# Designing a minibinder for a RimK-type ATP-grasp protein

The target is an ATP-grasp fold RimK-type domain-containing protein from Pseudomonadota.

Target sequence: MKNYVLILSSMYDFSTDLVVQRLENNGDNFIRLNKEQLSDYEIFLDPINTILRVKGEYVDVETSNVKSVWFRQPVFLRNTPGRSIDINEQLSLSQWNAFLRGLMVFDKAYWMNWPQATYAAESKPYQLMIAKKIGFSVPQTIISNSLGFEKLPSTKFIIKSMDTVLLKENDDCYFTYTSKANPADFTLDKTKQAPITFQEYIEDKLDIRVTIVGSKVYAVAIKSNGNAISDDWRTLKKEDLEYIDIELPVRIKKLCIEYVKLLGLNYGAIDFIKTKDEYIFIEINPTGEWGWLSNDKREIDYDIAKKLSEAN

Starting binder: DDDDDDEKDEKKVLEILRIKLAIYEEYGVKDDKKIIKLPKSVAKNLGKFSKKAKDRAVKKFVKEVKKR

Predicted complex (target, then binder):
Amino acid sequence: MKNYVLILSSMYDFSTDLVVQRLENNGDNFIRLNKEQLSDYEIFLDPINTILRVKGEYVDVETSNVKSVWFRQPVFLRNTPGRSIDINEQLSLSQWNAFLRGLMVFDKAYWMNWPQATYAAESKPYQLMIAKKIGFSVPQTIISNSLGFEKLPSTKFIIKSMDTVLLKENDDCYFTYTSKANPADFTLDKTKQAPITFQEYIEDKLDIRVTIVGSKVYAVAIKSNGNAISDDWRTLKKEDLEYIDIELPVRIKKLCIEYVKLLGLNYGAIDFIKTKDEYIFIEINPTGEWGWLSNDKREIDYDIAKKLSEAN
Amino acid sequence: DDDDDDEKDEKKVLEILRIKLAIYEEYGVKDDKKIIKLPKSVAKNLGKFSKKAKDRAVKKFVKEVKKR
């Protein structure tokens, strides 16, 4: 009787390709459901008997034995369409979202990550509150649809969205990222349109990405042309970035593991800013991208595949 | 007619593999083994297409990658 890894992802996700290759090489049985391809199959879920069937022209798999679920959260769960969509497409999107979440009927499986934990951990204000509570240094932060910079102790600040959002205009796509700002850039009429995050500006910083898989921790400093990056490193091309392995202080490493566990997560990507004296927590992404960080020294794909494969 | 369907499916698979290559290159993947092996794994697991169409697309894709 085959025991399956269930993968809920996107056809275009690079990190998923890496993990699937590991599972394939191990001889693991898996079902990959990509959000773009769901309608290519006849899919049947019996929730009472906990049976899933995925039937296509060249594949037909039926199982009640799911040992693990990789909830690689489909990108569209929190994104808005960049266009008007008709009622049939609205129905399709809403019902497939409900169906993917409904796979929680496999509640005895190992989840990376459980949907409720994922949604809670995506809240930026909640992330900062919990990070401070367990002992991370966090930047001073005000969320406001007004002149939030007036509540900060410094005249230097950054602004950012509360959620990283994919915005579409015509055929172009934009992610909302961090930018440096001045008080003169704001008027009350425009600012009141939506709340944003006002956060202290940290000078002479080095960006640190920490990837946590269970108790495994991988930390890199992110540079460009041998130098620290003054702006948001996520706006630069991945191929132009340098990822330099670093060793976290033991205290910071332990806090990272504790933080991920406290949030009910088995995977998380944490961004820090390192100054001369401290690591400052910026955010966690429970579905954060990591594929470009995975290599022979940082076998993140192996660690994830191992967790999914070895689950009972 | 089966050959015509396989040629259409081959074209679709090959397009998917080319999209994957572009994504990998955008993310800075330069390892020739990954650039070939990962799309092969992706093609293997596409249940919409026949094995024949997938195998043909992979052969063409590998040739295209090696010419670069």

All structures and binding effects here come from computational prediction, not laboratory measurement.

## Helix 2 and target Q21

Problem: With the starting binder as the template, what is the binding verdict on K37R and L38A?

Solution: Unfavorable: weaker predicted binding, so the template stays. Binder R37 trades a backbone hydrogen bond to target Q21 for polar contacts with E24 and N25. Binder L38 packs against target L18 and Q21, whereas A38 meets D17. The pose shifts and contacts elsewhere break, perhaps because alanine underfills leucine's space.

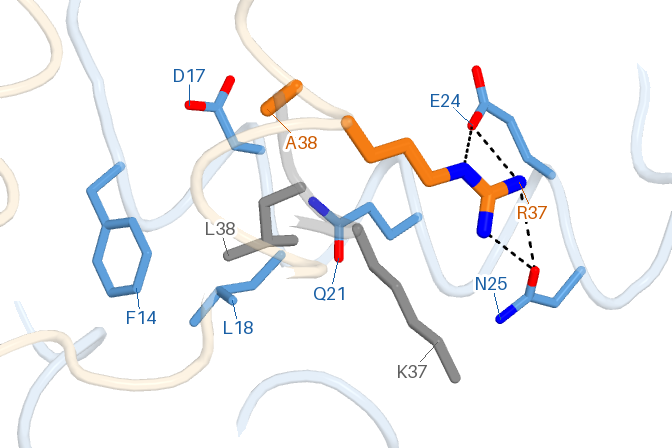
K37R and L38A near target L18, Q21 and E24, with old side chains gray, new ones orange and target residues blue. The close-ups each come from a single predicted structure, whose polar contacts are dashed; some don't hold up in repeat predictions, and the text doesn't count them.

Problem: After G28L and L38I, how well does the binder bind?

Solution: Probably far less well, and no reliable pose emerges. Isoleucine branches nearer the backbone and may fit target L18 and Q21 poorly. Alternatively, the binder's loop may need flexible G28, which only grazes target E239.

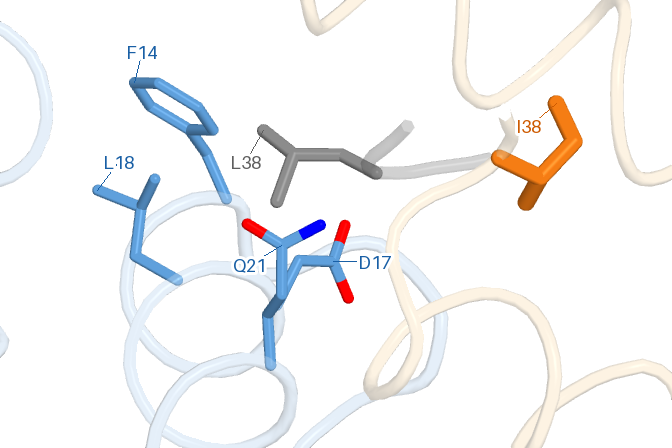
L38I laid onto the template's pose beside target L18 and Q21.

Problem: Do E26Q and S41L tend to improve or spoil binding?

Solution: They tend to spoil it in the prediction. Binder position 26 stays peripheral. L41 lies against target V20, Q21 and E24 but cannot make serine's hydrogen bond to E24, and binder N45 loses its own. The added packing apparently does not compensate.

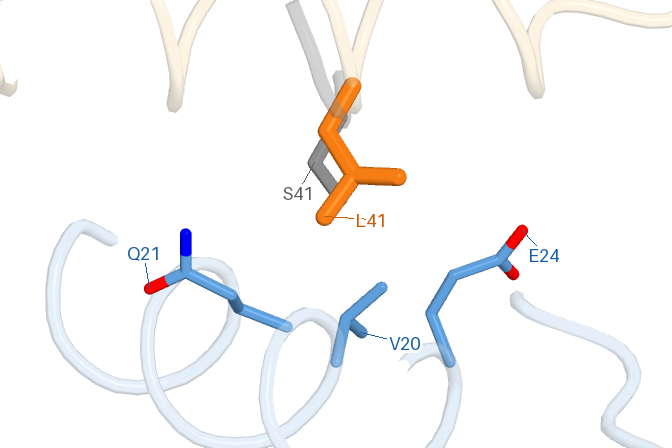
S41L beside target V20, Q21 and E24.

Problem: What happens to binding if we go with I16Q and S41H?

Solution: Predicted binding gets much weaker, with no dependable placement. Glutamine replaces a hydrophobic partner of target M11, while histidine puts a ring where a small hydroxyl bonds to target E24. Either could be responsible.

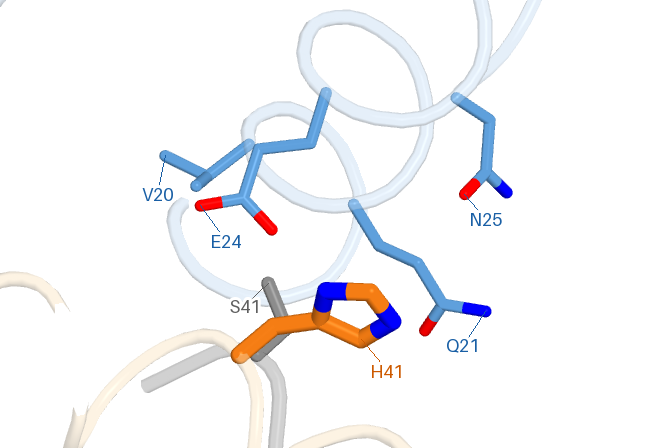
S41H near target V20, Q21, E24 and N25.

## Helix 1 and its partners on helix 2

Problem: Is it correct that the design with D2K and E10A outperforms the template?

Solution: Correct; it is predicted to bind better and becomes the template. Neither position steadily touches the target, and binder Y27 loses its packing on target E289, so contacts do not explain the gain. Less negative charge might suit a site rich in acidic residues.

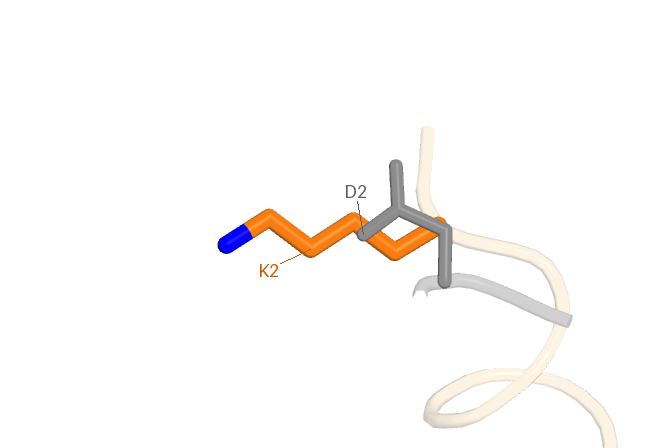
D2K, with no target residue close enough to draw.

Problem: Is the design with I16L and K20V a gain or a loss?

Solution: Seemingly a large loss in predicted binding, with no trustworthy pose. Binder K20 forms a salt bridge with target D17 and a hydrogen bond to the M11 backbone. Valine can do neither, which may outweigh removing a positive charge near target R32. I16L also reshapes the contact with M11.

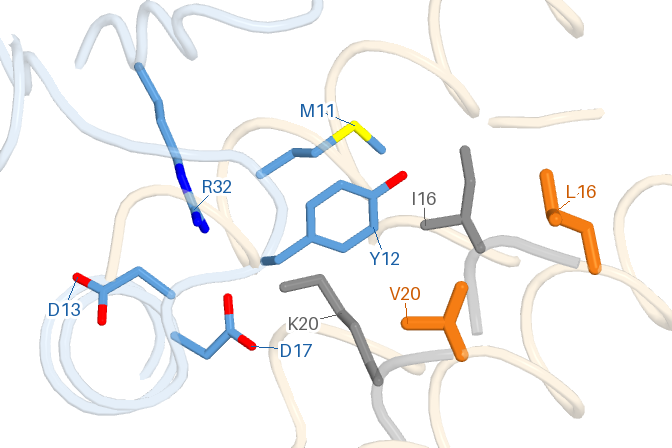
I16L and K20V laid onto the template's pose near target M11, D17 and R32.

Problem: What is the verdict on Y27N and S41T?

Solution: Very favorable: much stronger predicted binding, and both changes enter the template. Binder N27 still meets target F14 and W292 but no longer packs on K238. T41 moves its hydrogen bond from target E24 to Q21 and packs against both, plausibly because threonine adds a methyl group while keeping the hydroxyl. Binder Y24 and K44 gain packing on target D17 and E24 respectively, while binder V42 and N45 lose contacts with that pair. Neither change can be credited alone.

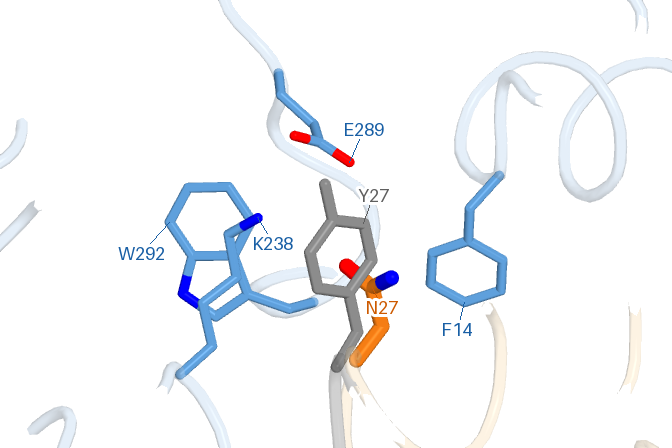
Y27N among target F14, K238, E289 and W292.

Problem: After E25P and L38F, how well does the binder bind?

Solution: Probably far less well; the model cannot place it reliably. Binder E25 only brushes target E239, but proline could disrupt helix 1. Phenylalanine may also be too bulky for leucine's place against target L18 and Q21.

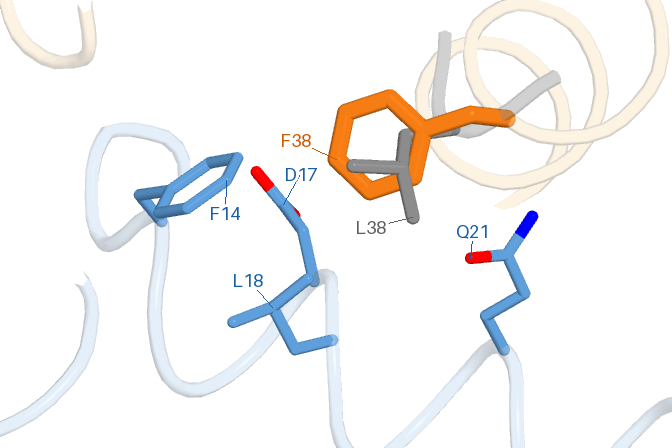
L38F near target F14, D17, L18 and Q21.

Problem: Do D5K and F49Y tend to improve or spoil binding?

Solution: They tend to improve predicted binding, and this design becomes the template. Binder D5 has no steady partner, whereas K5 forms a salt bridge with target E57. Position 49 only skims target Y58 either way, and binder I16 regains packing on target M11. The new charge pair is the likeliest explanation, though it is not tested alone.

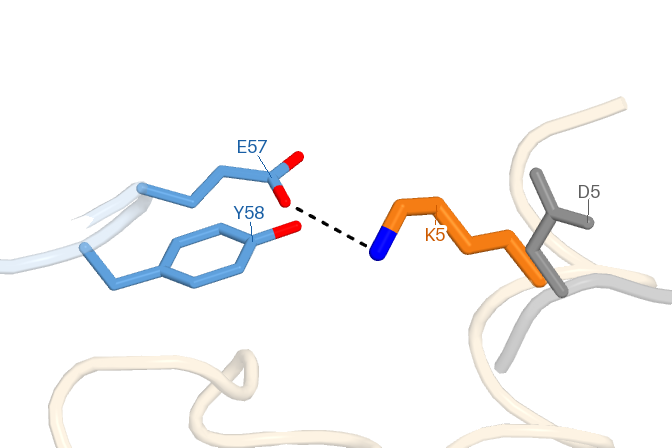
D5K beside target E57 and Y58.

## The end of helix 2 and the following loop

Problem: What happens to binding with I19K and L46D?

Solution: It is predicted to weaken, so the template stays. Binder K19 still rests on target Y12, and D46 makes a hydrogen bond to target Q37, which leucine hardly touches. However, binder K20 and Y24 lose packing on target D17, and binder K44 on target E24. Charging these hydrophobic positions may loosen the wider fit.

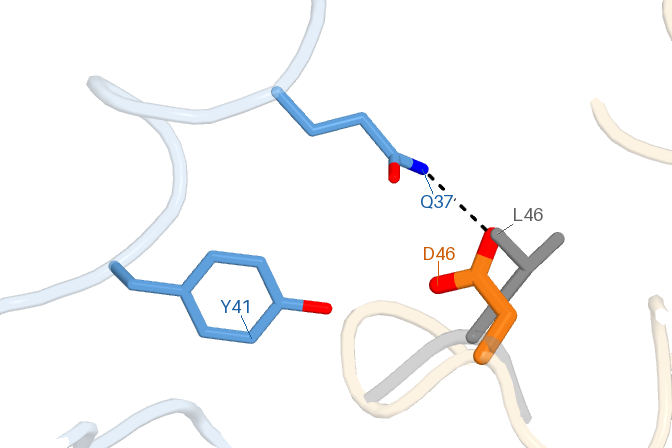
L46D near target Q37 and Y41.

Problem: Is it correct that the design with E25Q and K44A outperforms the template?

Solution: Incorrect; it is predicted to underperform by a wide margin. Binder position 25 remains marginal, while A44 gives up lysine's packing and salt bridge with target E24. That loss is the likelier cause, and a new contact between binder L46 and target M11 does not offset it.

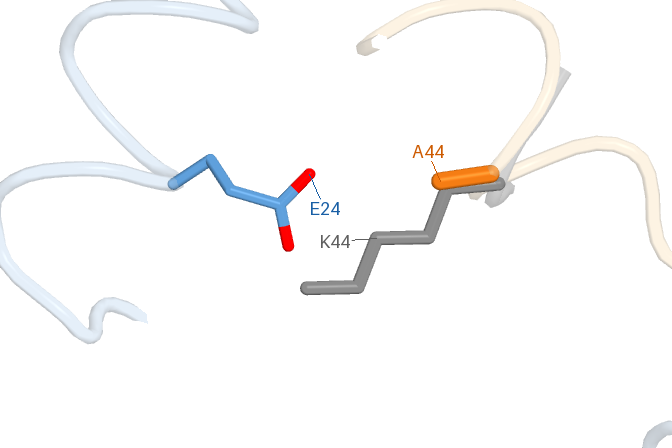
K44A beside target E24.

Problem: Is the design with N45Q and L46A a gain or a loss?

Solution: Seemingly a large loss in computed binding. Binder Q45 still packs on target F30, and A46 loses only a faint contact with target Y41. Yet the backbone hydrogen bond from binder G47 to target Y58 disappears, as does binder K20's packing on target D17. The original pair may help position the loop.

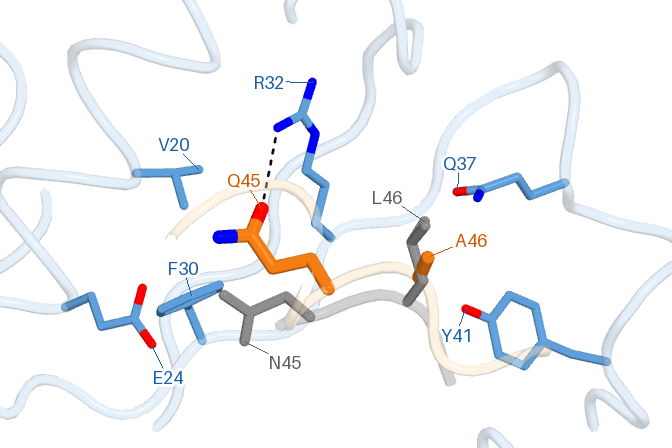
N45Q and L46A near target F30, Q37 and Y41.

Problem: What is the verdict on I16V and N45L?

Solution: Strongly unfavorable: much weaker predicted binding. Binder V16 still reaches target M11, but L45 largely loses asparagine's contact with target F30. Binder T41 stops packing on target Q21 and E24, and binder K20 on target D17. Asparagine's compact polar shape may seat helix 2 better, though I16V could contribute.

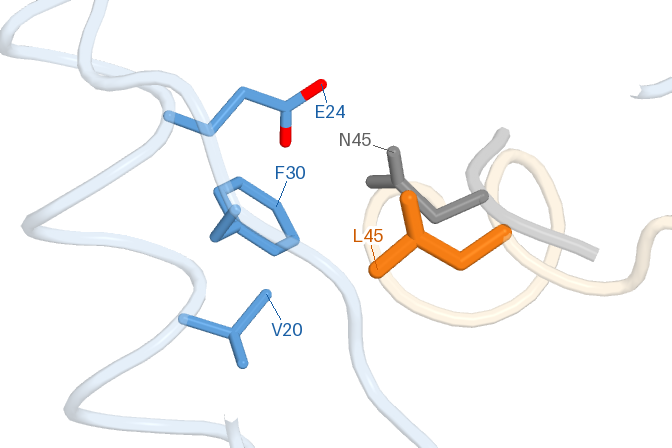
N45L near target V20, E24 and F30.

## Around target Y12, F14 and L18

Problem: After V29Y and K37Y, how well does the binder bind?

Solution: Probably far less well. Binder V29 packs on target F14, whereas Y29 meets L18 instead. Binder Y37 retains little of lysine's contact with target Q21. The rigid rings seem unable to reproduce the original fit.

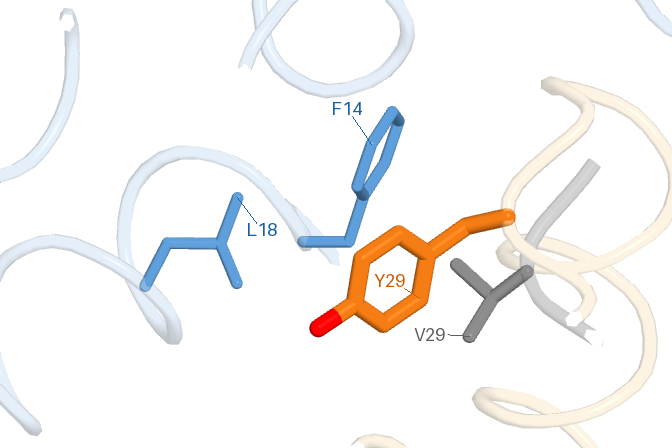
V29Y beside target F14 and L18.

Problem: Do I23L and L38K tend to improve or spoil binding?

Solution: They are predicted to spoil it severely, leaving no credible pose. I23L reshapes the contact with target Y12, and L38K brings a charge against hydrophobic target L18. Every replacement of binder L38 fares worse, suggesting that leucine's shape matters, although each comes with another change.

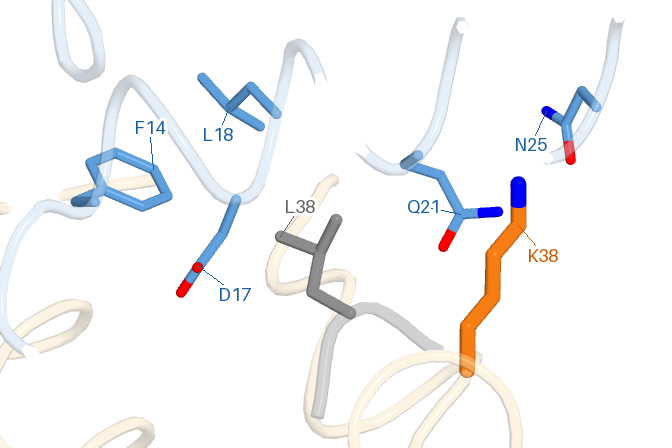
L38K laid onto the template's pose near target F14, L18 and Q21.

## What this target wants

The best design carries D2K, D5K, E10A, Y27N, S41T and F49Y. It has a confidently modelled interface and is predicted to bind far better than the start.

Final binder: DKDDKDEKDAKKVLEILRIKLAIYEENGVKDDKKIIKLPKTVAKNLGKYSKKAKDRAVKKFVKEVKKR

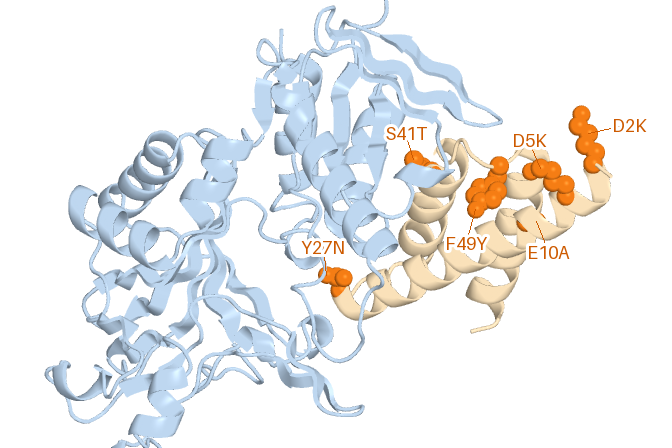
The final complex, with the target pale blue, the binder pale orange and the changed side chains as orange spheres.

The predictions favor closely fitted hydrophobic side chains: binder I16 on target M11, I19 and I23 on target Y12, Y24 and V29 on target F14, and L38 on target L18 and Q21.

They also favor binder lysines facing acids: K5 with target E57, K20 with D17, K44 with E24 and K48 with D40. Binder K37 adds packing on target Q21, and binder Y24 hydrogen-bonds to target D17.

Compact polar residues appear to suit three binder positions. N27 touches target F14 and W292 and, in the final model, hydrogen-bonds to K238. T41 lies against target Q21 and E24, and N45 against target F30. In the following loop, binder G47 makes backbone hydrogen bonds to target Y41 and Y58.

Because the changes come in pairs, individual effects remain inferences. The predictions argue against removing the lysines at binder positions 20 and 44, replacing I16, L38, N45 or L46, and putting bulky side chains at 29 or 41.